# A minibinder against poly [ADP-ribose] polymerase

The binder covered a patch of poly [ADP-ribose] polymerase formed by the last strand of the target sequence, the strands beside it and nearby helical residues.

Target sequence: ERILYHGTKADVCDIINADGFNRSYSGANATMYGEGTYFAVNASYSASDTYSQPEQGSQKKMMYRAKVLTGDYCKGQEGFKEPPLKDPKGRERYDSVVDRDNPTMYVVFQDNQAYPEYLIVLK

Starting sequence of the 69-residue binder: RTLKFRTSSQEEFDKQLDAVEVLPDDVVELVNDPGHEVEIQDVSKKKLTSEEYKKELREIVKVILEILQ

The predicted pose of the binder on its target:
Amino acid sequence: ERILYHGTKADVCDIINADGFNRSYSGANATMYGEGTYFAVNASYSASDTYSQPEQGSQKKMMYRAKVLTGDYCKGQEGFKEPPLKDPKGRERYDSVVDRDNPTMYVVFQDNQAYPEYLIVLK
Amino acid sequence: RTLKFRTSSQEEFDKQLDAVEVLPDDVVELVNDPGHEVEIQDVSKKKLTSEEYKKELREIVKVILEILQ
Repeated sequence: ERILYHGTKADVCDIINADGFNRSYSGANATMYGEGTYFAVNASYSASDTYSQPEQGSQKKMMYRAKVLTGDYCKGQEGFKEPPLKDPKGRERYDSVVDRDNPTMYVVFQDNQAYPEYLIVLK
Repeated sequence: RTLKFRTSSQEEFDKQLDAVEVLPDDVVELVNDPGHEVEIQDVSKKKLTSEEYKKELREIVKVILEILQ
């Protein structure tokens, strides 16, 4: 497992606090490495306005620190709806996908792979 | 548990945190300079000892100060 960061909009925080990073939420994330939930190694990346979008009026920015079950990983690709098989003739899939060697981003595809622990509110 | 603070100094944050033996479940405010207000909400399902929680807060504040700089 790893400590990773996820920037988000204020309006989804109640949902994430109650239900976690569930499947219905994952559709709001990027798609470059697959159709899952994206977590950054570097908190500054997640805290950018692109991901931690300032709330209108309050200007609050929201970022989660989460425990993520990254397990065995491989390079992601656009279009992935799940991690690939480790062996083409086997049944075992990787647990997550990444952006590069020495990763800066992890993508998970199952609801119970990421657990919010802290919500960080920046004003 | 929610912590609100304003600080530019890890050392000052750590000093104020160490002065508190047990953090309450309610909102705790640590304020030592003007600037960005930061709030940390514990949304986990885990129960941590006071020492474990303080360790996590120190690590989180380190990250936040790097972001704000």

The binder's third strand paired with the target's last strand through backbone hydrogen bonds to L119, V121 and K123, and the following loop extended that pairing to E117. The binder's second helix lay across target Y118, I120, R65 and Y5, reaching A43, S44 and A47 in a target helix.

All structures and effects here were computed, not measured, with each outcome drawn from a comparison of predicted interfaces. Every variant was made from the current lead, initially the starting design, and judged against it.

1. The first variant combined E39A and Y53H. Binder E39, in the pairing strand, had hydrogen-bonded to and rested against target V121, while Y53, in the helix, had touched target Y118. With these replacements, binding would probably be unchanged, and the starting design remained the current lead. A39 and H53 kept the same partners. Strand pairing uses main-chain atoms, which probably explains why alanine could serve.

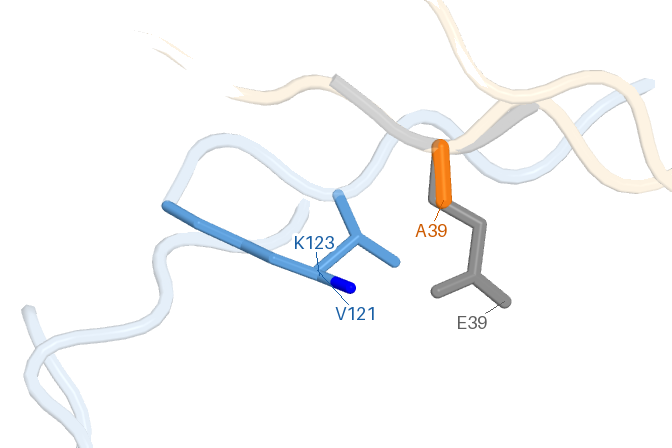
E39A beside target V121 and K123, with the old side chain gray, the new one orange and target residues blue. Each close-up shows one of several predicted models, with close polar atoms joined by dashes; the description keeps to bonds found in a majority of the models.

2. Next came E37F with V43E. Binder E37 had paired with the backbone of target K123, and V43, in the loop, had nestled among target N17, P116, E117 and Y118. The predicted verdict on this pair was unfavorable, and it was dropped. F37 added contact with K123, but E43 kept only N17 and the backbone bond to E117. A carboxylate in a partly nonpolar site beside another glutamate was a plausible cause, although the two replacements were not separated.

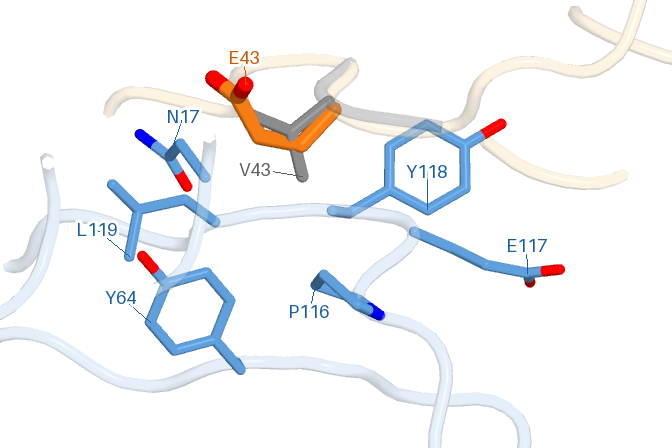
V43E among target N17, P116, E117 and Y118.

3. I40Q and I60S replaced two binder isoleucines. I40, in the strand, had touched target Y118, and I60, in the helix, had lain against target R65, Y118 and I120. The predicted effect on binding was strongly unfavorable, and neither was kept. Q40 still reached Y118, but S60 made only a hydrogen bond to R65, and the binder settled in a different position. Polar side chains probably could not sustain the hydrophobic center of the interface, though the share of each was unknown.

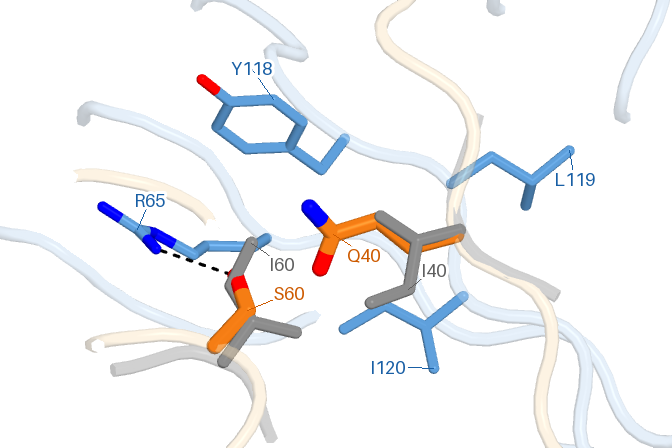
I60S and I40Q near target R65, Y118 and I120.

4. H36E altered the end of the binder strand, where histidine had hydrogen-bonded to the backbone of target K123. The model flagged it as probably neutral for affinity, so the current lead stood. E36 only grazed K123, suggesting that the original bond at this edge contributed little.

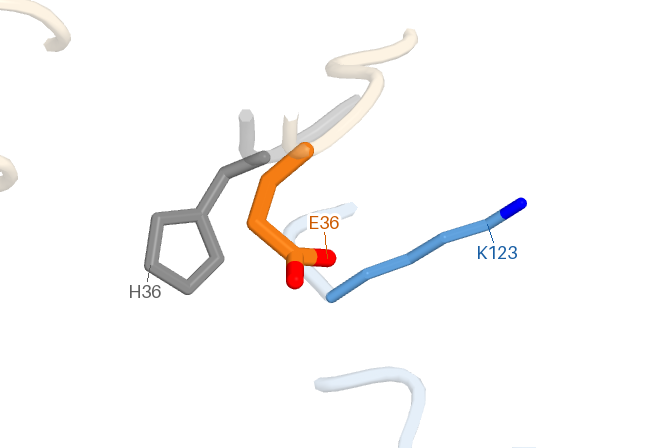
H36E next to target K123.

5. I40W put tryptophan in place of the binder isoleucine that had touched target Y118. For this variant, predicted binding was much weaker, and it was discarded. W40 met target I120 instead of Y118, and binder E56 lost its hydrogen bond to that tyrosine. A new salt bridge from binder E39 to target K123 did not compensate. The position seemed to need a compact hydrophobic side chain, with too little room for an indole.

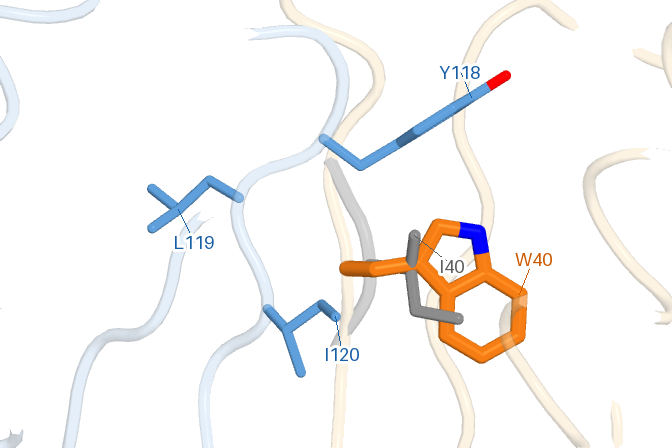
W40, introduced by I40W, with target Y118, L119 and I120.

6. V43Y changed the binder valine that had sat among target N17, P116, E117 and Y118. If it were made, binding would probably be compromised, so valine stayed. Y43 hydrogen-bonded to N17, reached target L119 and retained the backbone bond to E117, but gave up the close fit against P116, E117 and Y118. Like glutamate before it, tyrosine was probably too long and polar for a site that suited a branched aliphatic group.

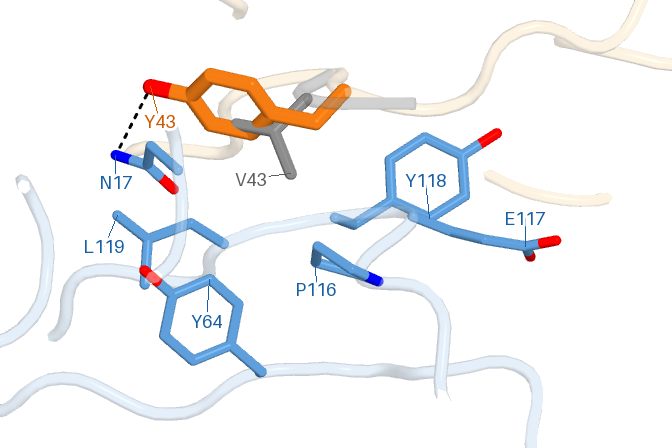
V43Y among target N17, P116, Y118 and L119.

7. E37D and E39N shortened two binder residues that had paired with target K123 and V121, respectively. The computed verdict was neutral, and neither was adopted. Both backbone bonds survived, N39 still touched V121, and D37 leaned against K123. The main chain again appeared to matter more than the side chains.

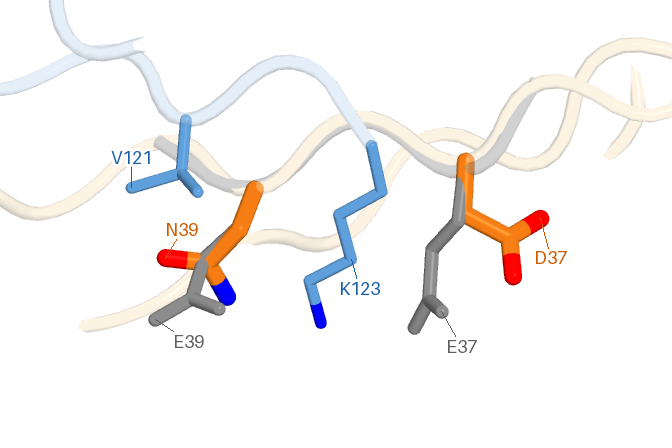
E39N and E37D opposite target V121 and K123.

8. K46S removed a binder loop lysine that had formed a salt bridge with target E117 while lying near the positive charge of target K67. No effect on binding was predicted, and the current lead was unchanged. S46 had no lasting partner on the target. Losing an attraction and a repulsion together may have roughly canceled out.

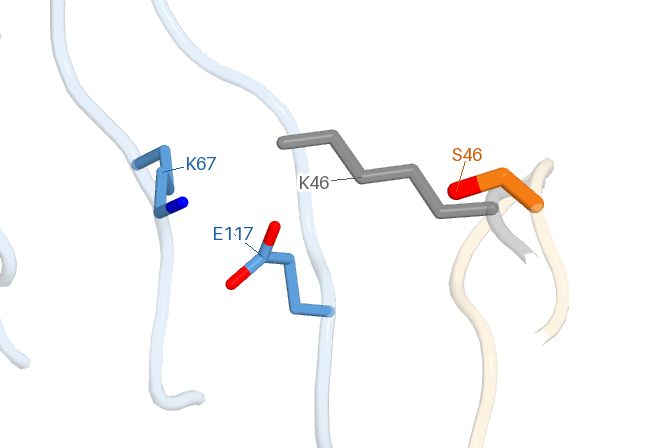
K46S near target K67 and E117.

9. E37D was then tried alone, at the binder position paired with target K123. It registered as making no likely difference to predicted affinity and was set aside. D37 preserved the backbone hydrogen bond, which should depend little on side-chain length.

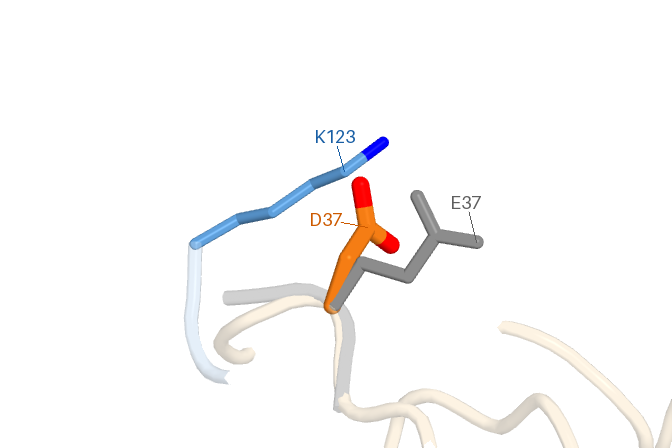
E37D beside target K123.

10. E56D shortened a glutamate in the binder helix. E56 had formed a salt bridge with target R65, touched and hydrogen-bonded to target Y118, and lain near the negative charge of target E117. Predicted binding held steady, and the current lead stayed. D56 kept the interactions with R65 and Y118 while drawing away from E117. Any relief of repulsion was apparently too small to matter.

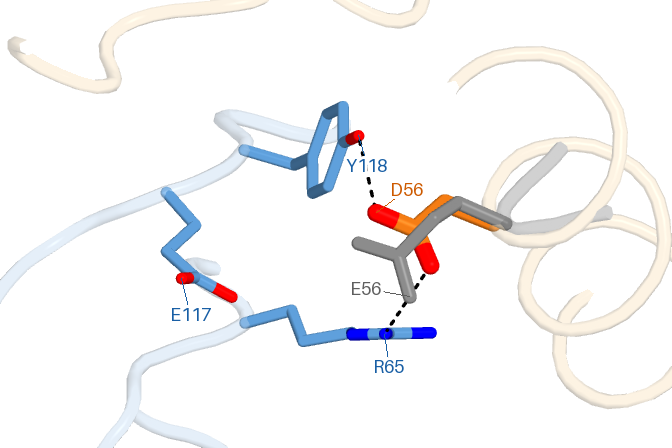
E56D with target R65, E117 and Y118.

11. E59Q neutralized another acid in the binder helix, also bridged to target R65. With this replacement, binding would probably be untouched, and it was not carried forward. Q59 made no persistent target contact. The bridge may have been worth little because water competes well for exposed charges.

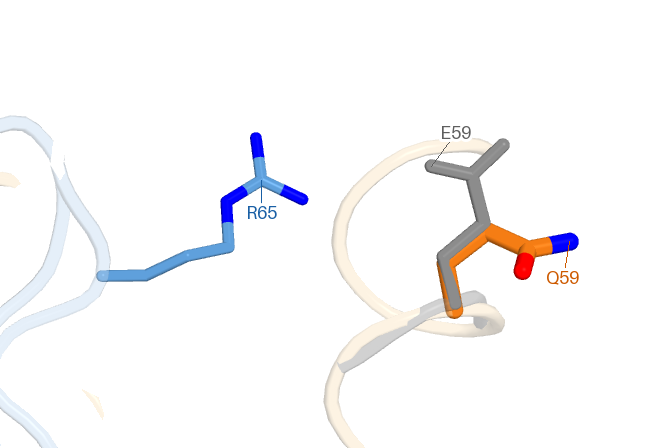
E59Q near target R65.

12. E56H returned to the binder glutamate that had engaged target R65 and Y118 close to E117. The predicted verdict was neutral, leaving the current lead in place. H56 lost both the salt bridge and the nearby repulsion, but still touched and hydrogen-bonded to Y118. A negative charge therefore seemed unnecessary here.

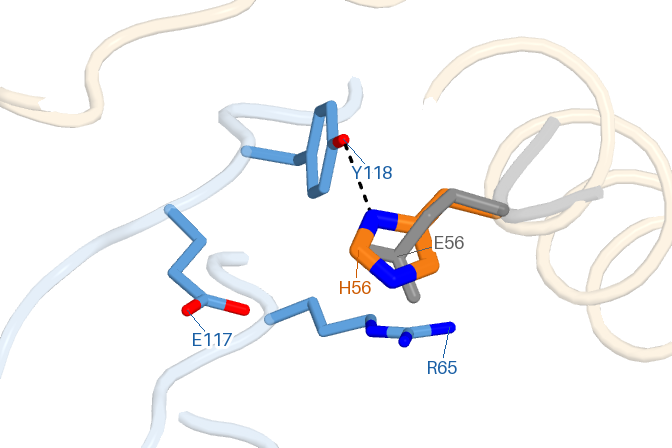
E56H with target R65, E117 and Y118.

13. I67M altered the far end of the binder helix, where isoleucine had rested on target A43, S44 and A47. The prediction showed no real effect on binding, so isoleucine was retained. Binder M67 kept those partners and extended to target M63 and L122. The wider reach brought no evident benefit, perhaps because methionine gives up more flexibility on binding.

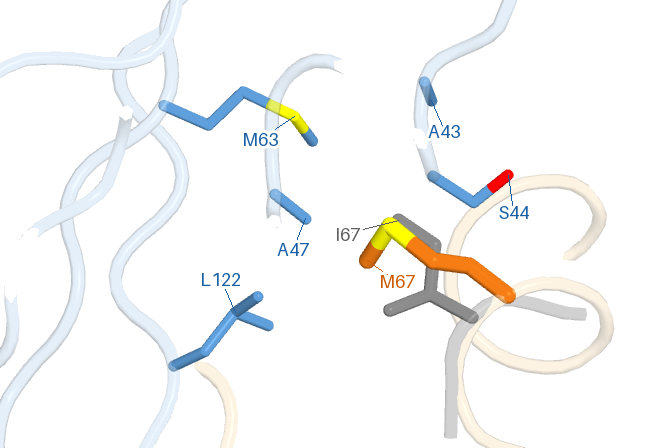
I67M against target A43, S44, A47, M63 and L122.

14. E37K and V38I changed neighbors in the binder strand. E37 had paired with target K123, and V38 had touched target L122. The pair was flagged as probably neutral for affinity and was not kept. K37 held the backbone bond and lay against K123 despite their matching charges, while I38 stayed on L122. This end of the strand seemed accommodating.

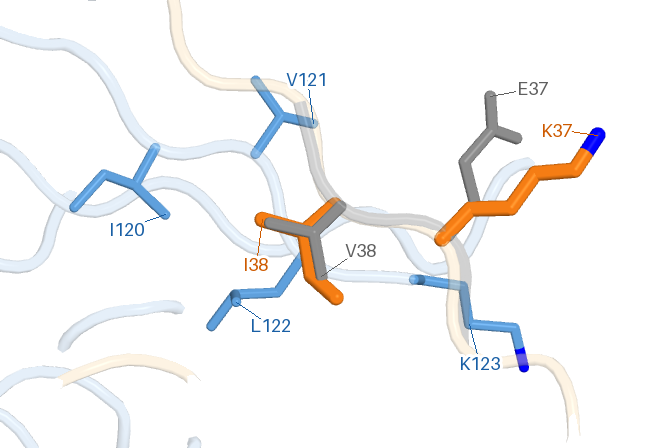
E37K and V38I opposite target L122 and K123.

15. E59R reversed the charge of the binder residue that had formed a salt bridge with target R65. Predicted binding was steady, and the current lead held. R59 now placed a positive charge near R65 without apparent penalty. As with glutamine, this suggested an exposed position whose charge counted for little.

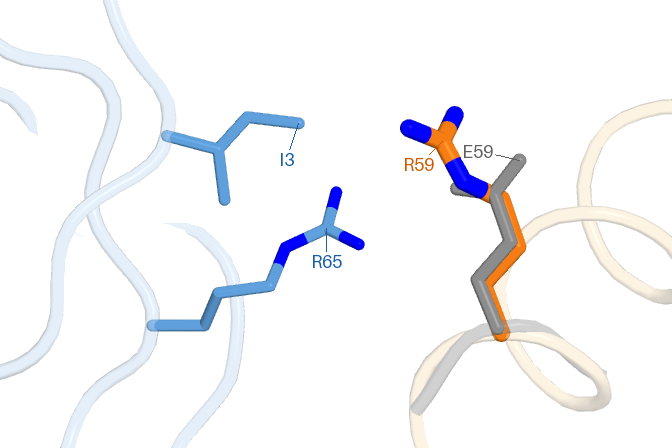
E59R near target R65 and I3.

16. D42N swapped an acid for its amide at the end of the binder strand, where D42 had touched target Y118. If it were made, binding would probably be improved, and this variant became the current lead. N42 still touched Y118. Elsewhere, binder E29 gained a salt bridge to target K123, while the links from binder H36 to K123 and from binder E56 to target R65 disappeared. These contacts did not clearly explain the gain, but removing a negative charge near target E117 may have helped.

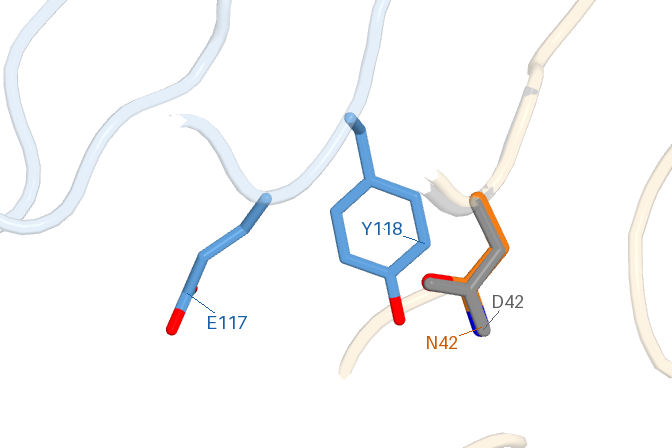
D42N beside target E117 and Y118.

17. E37R was made on this new background, in which binder E37 both paired with and leaned against target K123. The computed verdict was neutral, so the D42N design remained the current lead. R37 made the same contacts, in keeping with a position that worked mainly through its backbone.

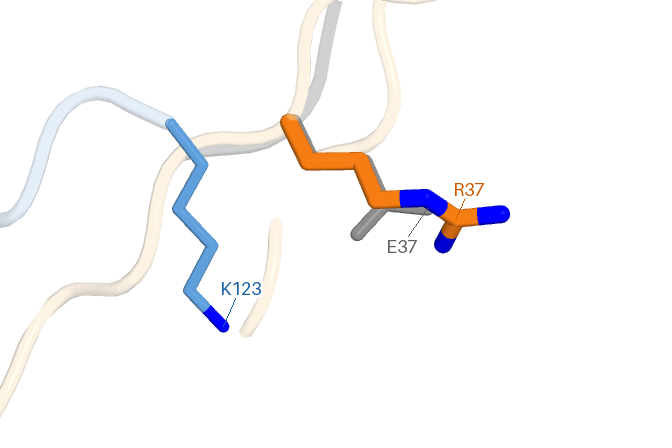
E37R beside target K123.

18. L23S and V43I were introduced together. Binder L23 had lain in a loop with no regular target partner, whereas V43 had touched target N17, P116, E117 and Y118. The predicted effect on binding was favorable, and both joined D42N in the current lead. S23 also stayed clear of the target, while I43 kept all of valine's contacts and added target Y64. Binder E56 regained its salt bridge to target R65 but lost its hydrogen bond to Y118. Isoleucine plausibly filled the site better while keeping valine's branched, nonpolar character, although a contribution from L23S could not be excluded.

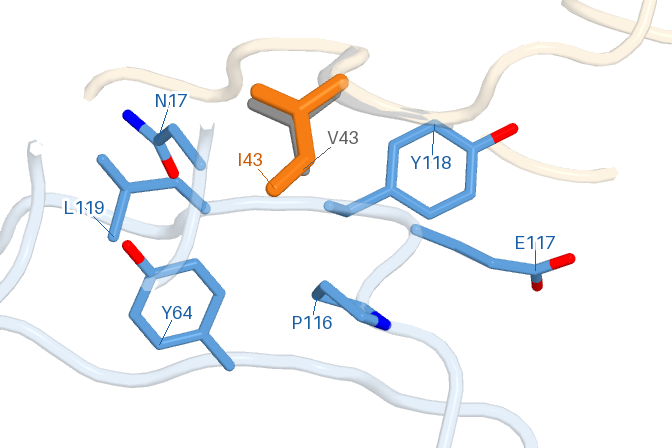
V43I among target N17, Y64, P116, E117 and Y118.

19. N42K was paired with E56S. Both binder residues had touched target Y118, and E56 had also bridged to target R65 while lying near E117. The model flagged no likely change in affinity, and the current lead was retained. K42 and S56 both touched Y118, with S56 adding a hydrogen bond, while binder I43 traded target Y64 for L119. The result fitted the idea that neither position needed an acid, though opposing effects could have been hidden.

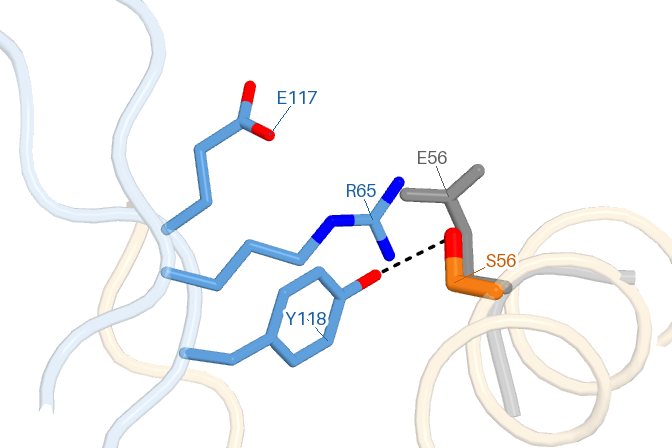
E56S with target R65, E117 and Y118.

The best design overall carried L23S, D42N and V43I. It was predicted to bind better than the starting design, and its interface was modelled with confidence.

Final sequence: RTLKFRTSSQEEFDKQLDAVEVSPDDVVELVNDPGHEVEIQNISKKKLTSEEYKKELREIVKVILEILQ

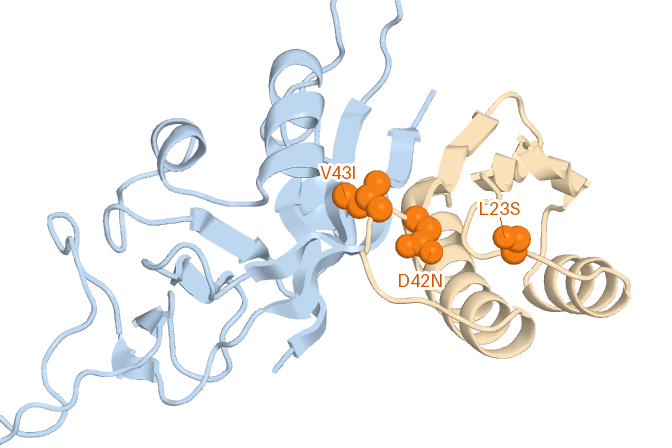
The final complex, with the target pale blue, the binder pale orange and side chains that differ from the start shown as orange spheres.

For this target, the predictions favored a binder that paired with the exposed strand edge, using the backbone of binder positions 37, 39, 41, 43 and 44 against target K123, V121, L119 and E117. Alongside that pairing, they favored nonpolar cover for target Y118, I120 and the surrounding surface, supplied by binder I60, V63, I64 and I67. Binder positions 63 and 64 were never varied, and 60 changed only together with 40.

The clearest predicted preferences were for branched aliphatic side chains at binder positions 40 and 43. Isoleucine was favored at 40, even though it had no direct target contact in the final model, so it may also have supported the binder's own fold. Position 43 suited valine or isoleucine, and position 42 did better with neutral asparagine than with aspartate. The changes to avoid were bulky aromatics at 40 or 43, polar replacements at 40 and 60 together, and probably an acid at 43. Binder positions 36, 37, 39, 46, 56 and 59 tolerated changes of charge, so the predictions gave little reason to pursue peripheral salt bridges over a close hydrophobic fit.